# Side-chain swaps in a minibinder against a tRNA-specific adenosine deaminase

The binder covers a surface of the Porticoccaceae bacterium tRNA-specific adenosine deaminase that runs from an N-terminal helix, across a strand, to neighbouring helices and loops, mixing hydrophobic and charged side chains. The 83-residue minibinder meets it with two helices, their connecting loop and a long tail. All structures and binding effects here are computed, not measured, and may be mistaken.

Target sequence: MTNLNGNPLFMERAIELAEIARDIGEVPVGSVVVKENEIIGEGYNSCIRLSDPSAHAEMIALKNAAKFQRNYRLVDCDLYVTIEPCLMCYGAMIHARIKNLFFGADEPKAGVVKSNPILIDKINLNHKIKFSGGMMRERCACLMQKFFHARRKTKTMF

Starting binder: MSLKQKKKLAKLLAKEDKYKQKYKKLGQDSNNPKAQKYFRLQFKYRSKFRKAYNKYLKLPDQGFVAPRPSDPEFKEYMKLAKQ

This is the structural model for those sequences.
């Protein structure tokens, strides 16, 4: 049993951000960075709109939080994200010194915390992130599933 | 930025702050339905502020960084909202 209890309202906000991404044709991922029970950074996936392969929800939320704090180190901050983070985003969280990570749905192919932990287990990282998955999993997964379903139907219309 | 645009931003920031304070007064308790309501209202107005701010300053999507309470810009907006 995990010893982390996140605040589901922060994940609910991340889900709202994911819905914004969905509405503009992006993969529906949202993220917030929290310090002392206040959201200090938010982001939603924008890779297509910004022509930026690194414009994941987590990366944008971390960047905005760091600007808010005027410090790239986000000590004692928690990160909420609707889907399990990839290697790039996890590395950014390590660099930022994120304390706790809460994620919604698993990402079986690209997720590196629960789904594919071998890389982070084998590397001697100078920071440890405590994590818990499955927060509002069903809502988070539904957004992703509906996005993939709609994308398959759009492809068949060509 | 025009005075009309600044007054709109100030009104939105003041509403966000109002609901933030109400959420805090309820202990930020995610199981309290009234606290849930104030949390959602806080972020409704933050989203409106961000959208207007980016539009008025012609900033790229998600380039917004919220003013901190200690920033002169935040204090200016809060004073303007009380007029």
């Amino acid at each position: 049993m995990t010893n982390l209890n996140g605040n589901p309202l922060f994940m609910e906000r991340a889900i709202e951000l994911a819905e914004i991404a969905r509405d503009i044709g992006e993969v529906p991922v949202g993220s917030v960075v929290v310090k002392e029970n206040e959201i200090i950074g938010e982001g939603y996936n924008s890779c297509i709109r910004l022509s930026d392969p690194s414009a994941h929800a987590e990366m944008i939320a971390l960047k905005n939080a760091a600007k808010f704090q005027r410090n790239y180190r986000l000590v004692d901050c928690d990160l909420y994200v609707t889907i399990e983070p990839c290697l790039m985003c996890y590395g950014a969280m390590i660099h930022a010194r994120i304390k706790n990570l809460f994620f919604g749905a698993d990402e079986p192919k690209a997720g590196v915390v629960k789904s594919n932990p071998i890389l982070i287990d084998k590397i001697n990282l100078n920071h440890k992130i405590k994590f818990s998955g499955g927060m509002m999993r069903e809502r988070c997964a539904c957004l992703m599933q509906k996005f993939f379903h709609a994308r398959r139907k759009t492809k068949t219309m060509f | 930025m025009s005075l009309k645009q600044k007054k709109k931003l100030a009104k939105l920031l003041a509403k966000e702050d109002k609901y933030k304070q109400k959420y805090k007064k309820l202990g930020q308790d995610s199981n309290n339905p009234k606290a849930q309501k104030y949390f959602r209202l806080q972020f409704k107005y933050r989203s409106k502020f961000r959208k207007a701010y980016n539009k008025y300053l012609k900033l790229p999507d998600q380039g917004f960084v919220a003013p901190r309470p200690s920033d002169p810009e935040f204090k200016e907006y809060m004073k303007l909202a009380k007029q």

Each mutant derives from the template, the best design so far. Residues belong to the binder unless marked as the target's.

## F39->N, F43->H, D71->H

On helix 2, F39 rests against target L9, F10 and R13, and F43 against target R13 and I39. In the tail, D71 pairs with target R70. The mutant is predicted to be a severely compromised binder, and the template stays. No reliable pose emerges, plausibly because smaller, polar side chains cannot cover the hydrophobic patch.

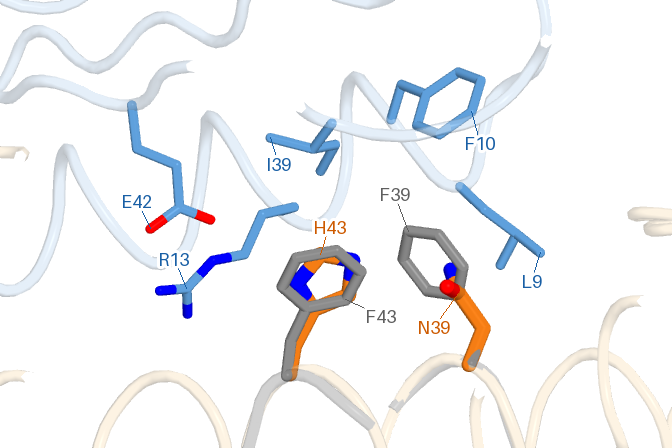
F43->H and F39->N, overlaid on the template's pose, with old side chains gray, new ones orange and target L9, F10, R13 and I39 blue. Only one of the repeated predictions is pictured each time, with dashes for its possible hydrogen bonds; only those that persist from model to model count as bonds in the text.

## Q28->K, R40->K, D71->E

Loop residue Q28 hydrogen-bonds to target N37, while R40 and D71 form salt bridges with target E12 and R70. With these swaps, the binder is expected to bind far more loosely, so they are dropped. The mutant cannot be placed with confidence. Positions 40 and 71 keep their charges, suggesting that side-chain geometry or the new charge at 28 matters.

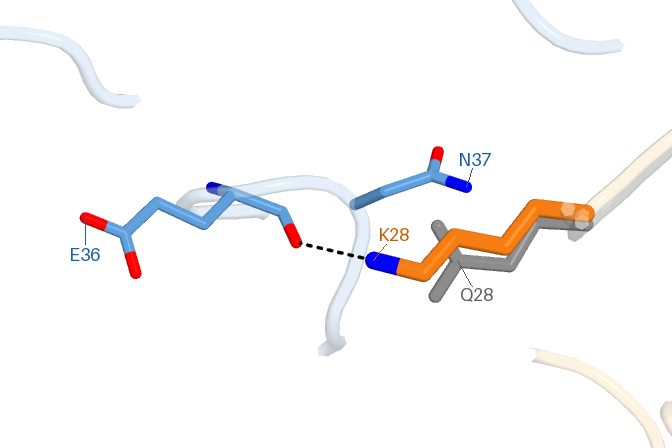
Q28->K beside target E36 and N37.

## L13->F, S30->P, N54->S

Loop residue S30 lies against target P8 and L9; helical L13 and N54 make no lasting target contact. The mutant outperforms the template in prediction and replaces it. P30 meets target N7, Q28 bonds to the backbone of target N37, and R46 trades the backbone of target I39 for a salt bridge with target E42. Proline may stiffen the loop, though the other swaps could contribute indirectly.

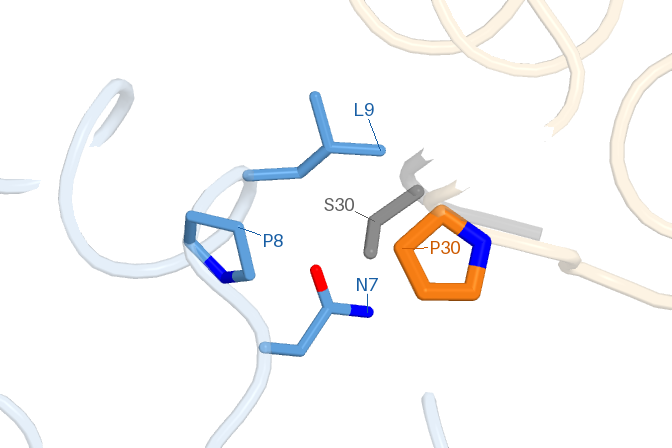
S30->P beside target N7, P8 and L9.

## F39->Y, Q62->K, A66->V

F39 covers the patch around target F10. In the tail, Q62 hydrogen-bonds to target Y44, S46 and N64, and A66 grazes target F68. These swaps are predicted to make binding far inferior, and the template stands. Without a dependable pose the cause is uncertain, but burying a hydroxyl at 39 or a charge at 62 could be costly.

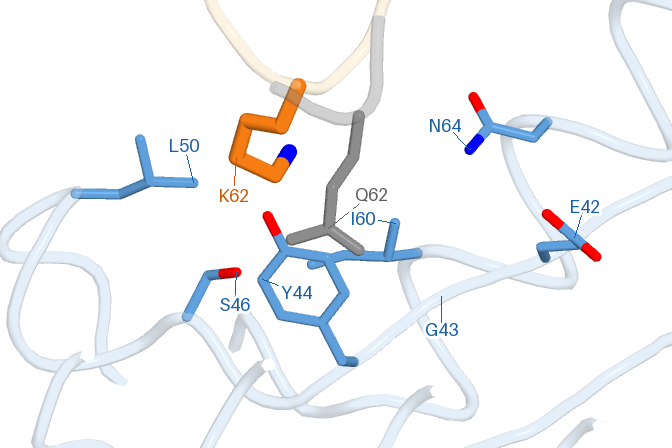
Q62->K beside target Y44, S46, I60 and N64.

## F39->W, F43->I, R46->F

Both phenylalanines touch target R13 and I39, and nearby R46 pairs with target E42. After the swaps, computed affinity is much lower, and none is kept. W39 and I43 still reach target R13 but not target I39, while F46 merely leans on target E42. Hydrophobicity apparently cannot replace matched shape and charge.

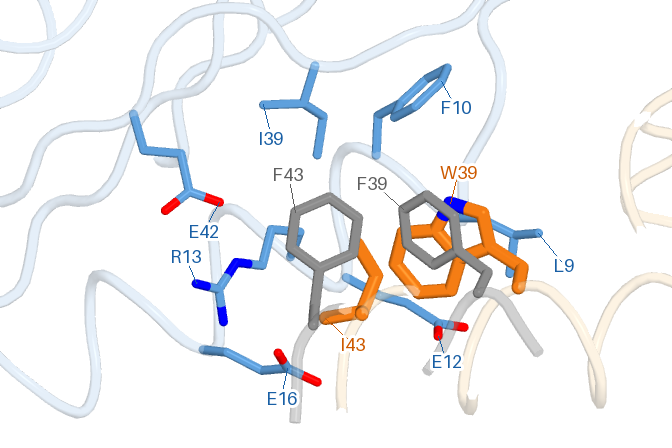
F39->W and F43->I beside target L9, F10, R13 and I39.

## Y23->F, R40->E, F43->E

Y23 on helix 1 brushes target N7, L9 and N37; R40 pairs with target E12, and F43 covers target R13 and I39. The mutant is modelled as a much weaker binder and is set aside. F23 settles on target L9, but E40 loses contact. E43 pairs with target R13 while approaching target E42, so repulsion and lost packing probably outweigh the new bridge.

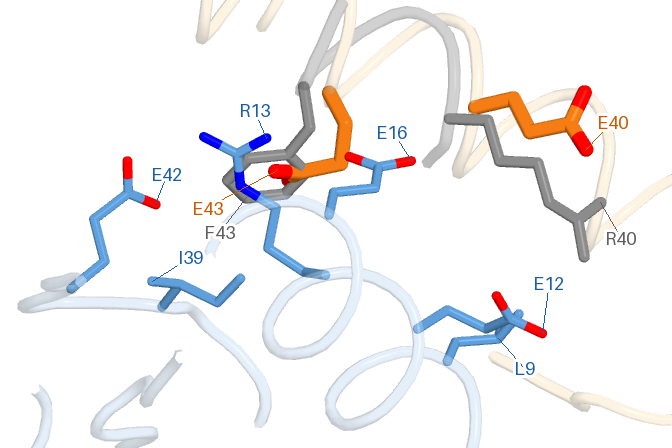
F43->E and R40->E beside target E12, R13, I39 and E42.

## R46->E, D61->Y, Q62->V

R46 pairs with target E42, D61 engages target Y44 and R49, and Q62 bonds to target Y44, S46 and N64. Once these are swapped, predicted binding is far looser, and the template is retained. E46 reaches target R13 but sits near the like-charged target E42, Y61 only skims the strand, and V62 contacts target L50. Lost polar pairings are a likely cause.

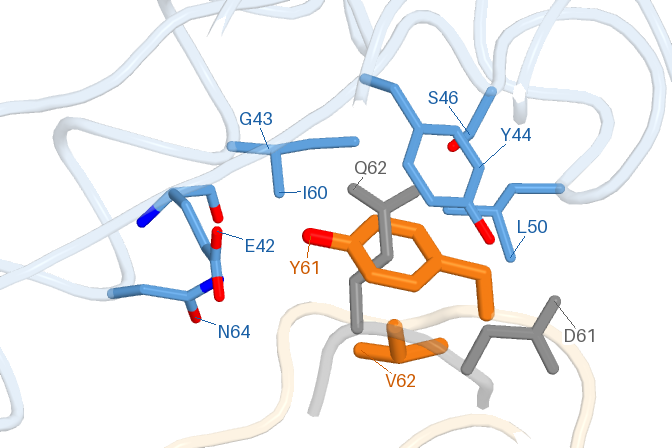
Q62->V and D61->Y beside target Y44, S46, L50 and N64.

## K20->E, Q28->G, R50->Q

K20 on helix 1 pairs with target E38, Q28 bonds to target N37, and R50 on helix 2 pairs with target E42. The mutant is predicted to underperform the template badly and is discarded. E20 now faces a like charge, G28 scarcely reaches the target, and Q50 offers only a hydrogen bond. The acidic strand seems to prefer positive partners.

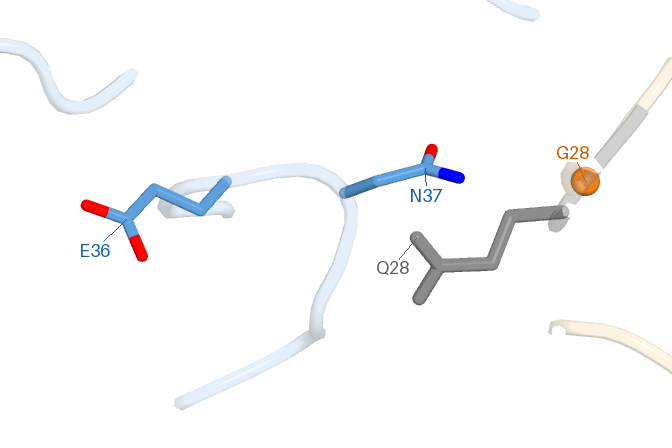
Q28->G beside target E36 and N37.

## P30->S, S47->D, Q62->D

P30 touches target N7, S47 on helix 2 hydrogen-bonds to target R13, and Q62 nestles against target Y44 and I60. The swaps make predicted binding superior, giving a new template. D47 forms a salt bridge with target R13 despite nearby target E16, S30 meets target L9, and D62 makes only glancing contacts. The bridge is a plausible, though not isolated, source of the gain.

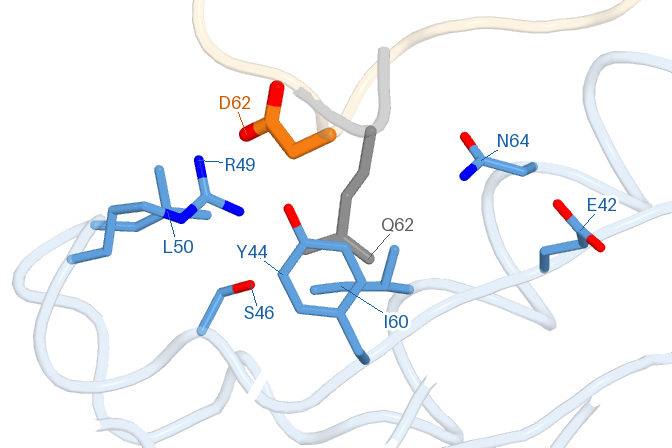
Q62->D beside target Y44, R49, L50, I60 and N64.

## F39->L, P60->F, D61->L

F39 spans target L9, F10, R13 and I39; in the tail, P60 rests on target L50 and D61 hydrogen-bonds to target Y44. Modelled affinity is much lower after the swaps, leaving the template unchanged. L39 retains only target L9 and F10, F60 shifts to target R49, and L61 disengages. Leucine probably replaces neither the ring's breadth nor the carboxylate's bonding.

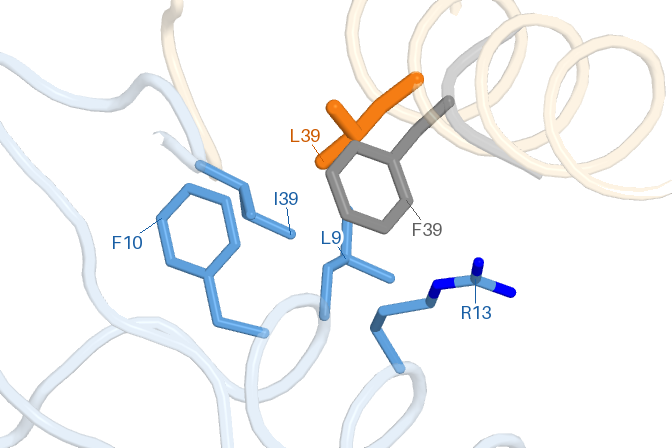
F39->L beside target L9, F10, R13 and I39.

## F43->Y, R50->Q, P60->Y

F43 lies on target R13 and I39, R50 pairs with target E42, and P60 touches target L50. In prediction the mutant behaves as a greatly impaired binder, and it is not kept. Y43 preserves the ring's contacts, but Q50 loses the bridge, Y60 leaves the surface, and D61 loses a hydrogen bond to target Y44. These losses may matter more than the added hydroxyl.

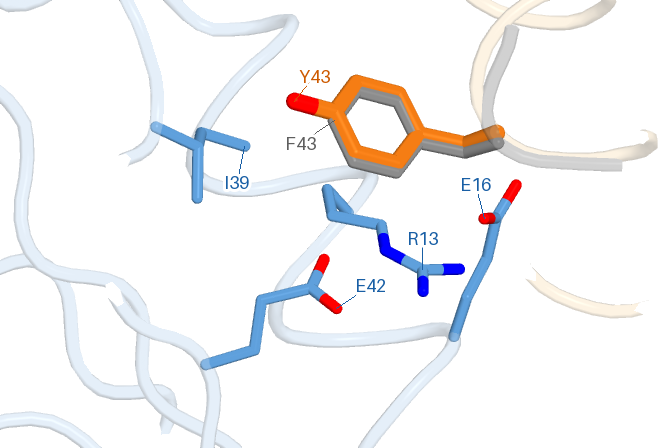
F43->Y beside target R13, E16, I39 and E42.

## S30->P, L59->E, D62->V

S30 touches target L9, tail residue L59 has no stable partner, and D62 grazes target R49, L50, I60 and N64. With these swaps, the binder is expected to bind more tightly and becomes the template. P30 contacts target N7 and L9, while E59 remains free. V62 sits on target L50 and bonds through its backbone to target N64. Better nonpolar packing in both loop and tail may explain the gain.

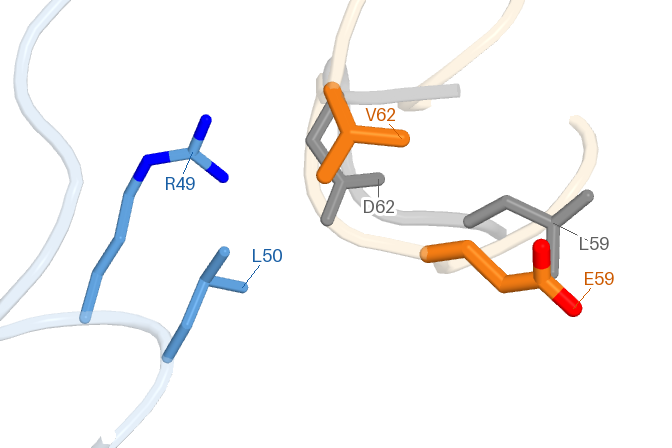
D62->V and L59->E beside target R49 and L50.

## V62->D, P67->F, R68->G

Along the tail, V62 rests on target L50, P67 has no persistent contact, and R68 lies against target F68. The mutant falls far below the template in predicted binding and is dropped. D62 moves to target I60, F67 and G68 only brush target F68, and D61 loosens from target Y44. Although F64 gains contacts, the tail presumably rearranges unfavorably, perhaps because losing proline and adding glycine increase flexibility.

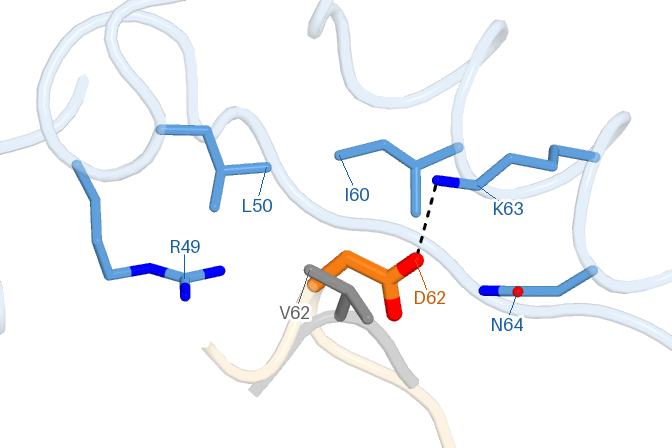
V62->D beside target L50, I60 and N64.

## K20->A, R50->Q, D71->N

K20, R50 and D71 form salt bridges with target E38, E42 and R70, respectively. The swaps are computed to make the binder far inferior to the template, which stays. None of the new residues holds a contact, and V65 leaves target K67 and F68. Together, these widely spaced charge pairs probably help seat the helices and tail.

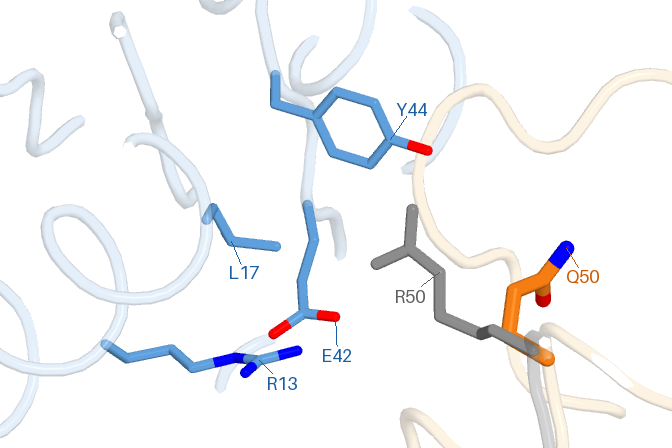
R50->Q beside target R13, L17, E42 and Y44.

## L3->K, P30->S, G63->N

L3 on helix 1 has no steady partner, P30 touches target N7 and L9, and G63 in the tail skims target N64. Predicted affinity is about the same afterwards, so the template is retained. K3 and N63 add no contacts, and S30 keeps target L9. D61 gains a bridge to target R49, while V62 exchanges target L50 for target Y44 and I60. Gains and losses may cancel.

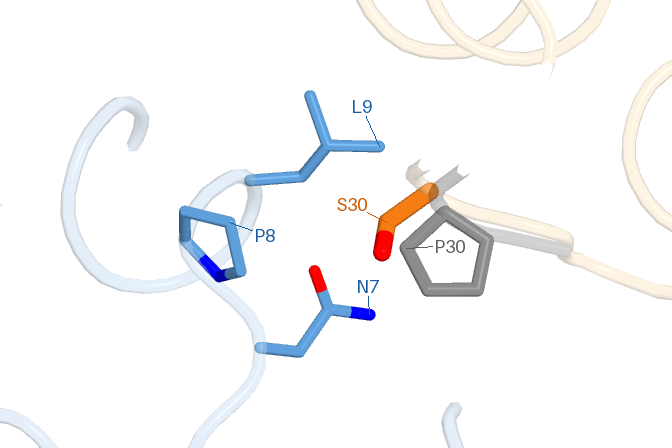
P30->S beside target N7, P8 and L9.

## P30->E, F39->M, D61->E

P30 lies on target N7 and L9, F39 covers the hydrophobic patch, and D61 bonds to target Y44 and R49. The mutant is predicted to be a much poorer binder and is not adopted. E30 keeps only target N7, M39 loses target R13 and I39, and E61 hardly reaches target Y44. Shape appears to matter even where hydrophobicity or charge is conserved.

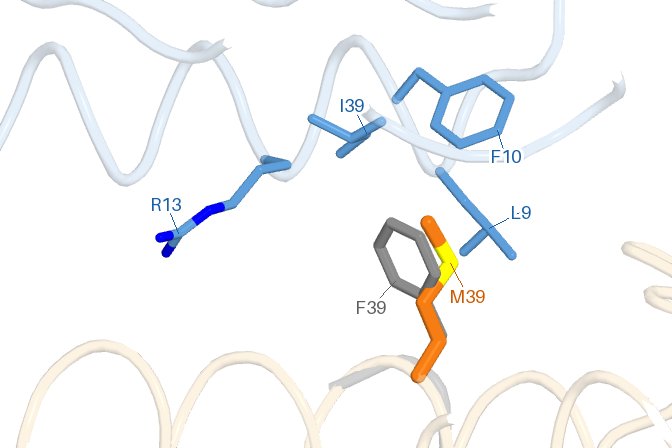
F39->M beside target L9, F10, R13 and I39.

## The resulting design and what the target favors

The overall best design carries L13->F, S30->P, S47->D, N54->S, L59->E and Q62->V, and is predicted to bind far better than the starting binder.

Final binder: MSLKQKKKLAKLFAKEDKYKQKYKKLGQDPNNPKAQKYFRLQFKYRDKFRKAYSKYLKEPDVGFVAPRPSDPEFKEYMKLAKQ

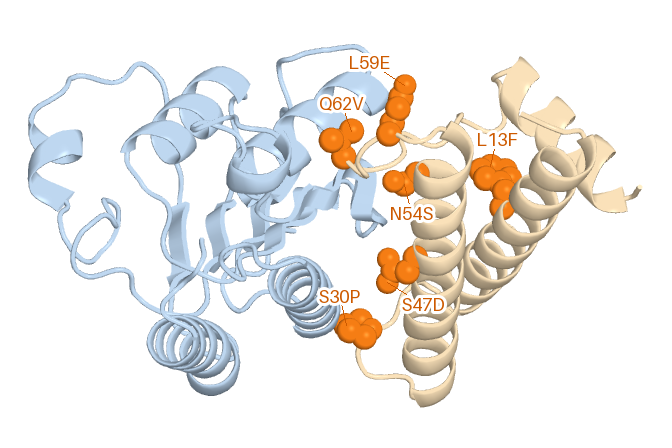
The whole final complex, with the target pale blue, the binder pale orange and side chains that differ from the start as orange spheres.

Because the swaps come in groups, preferences at single positions are inferences. The predictions favor phenylalanines at 39 and 43 over the patch formed by target L9, F10, R13 and I39. Around it they favor complementary charges: K20 and K24 for target E38, R40 for target E12, R46 and R50 for target E42, and D47 for target R13. In the connecting loop, Q28 suits target N37, and position 30 accepts proline or serine.

In the tail, they favor P60 and V62 against target L50, D61 bonded to target Y44, V65 and R68 on target F68, and D71 paired with target R70. Valine and aspartate at 62 each appear in both gains and losses, so that choice likely depends on context. The predictions argue against reshaping the central phenylalanines, replacing D61, putting bulky rings at 60, removing the salt bridges, or placing acids beside target E38 and E42.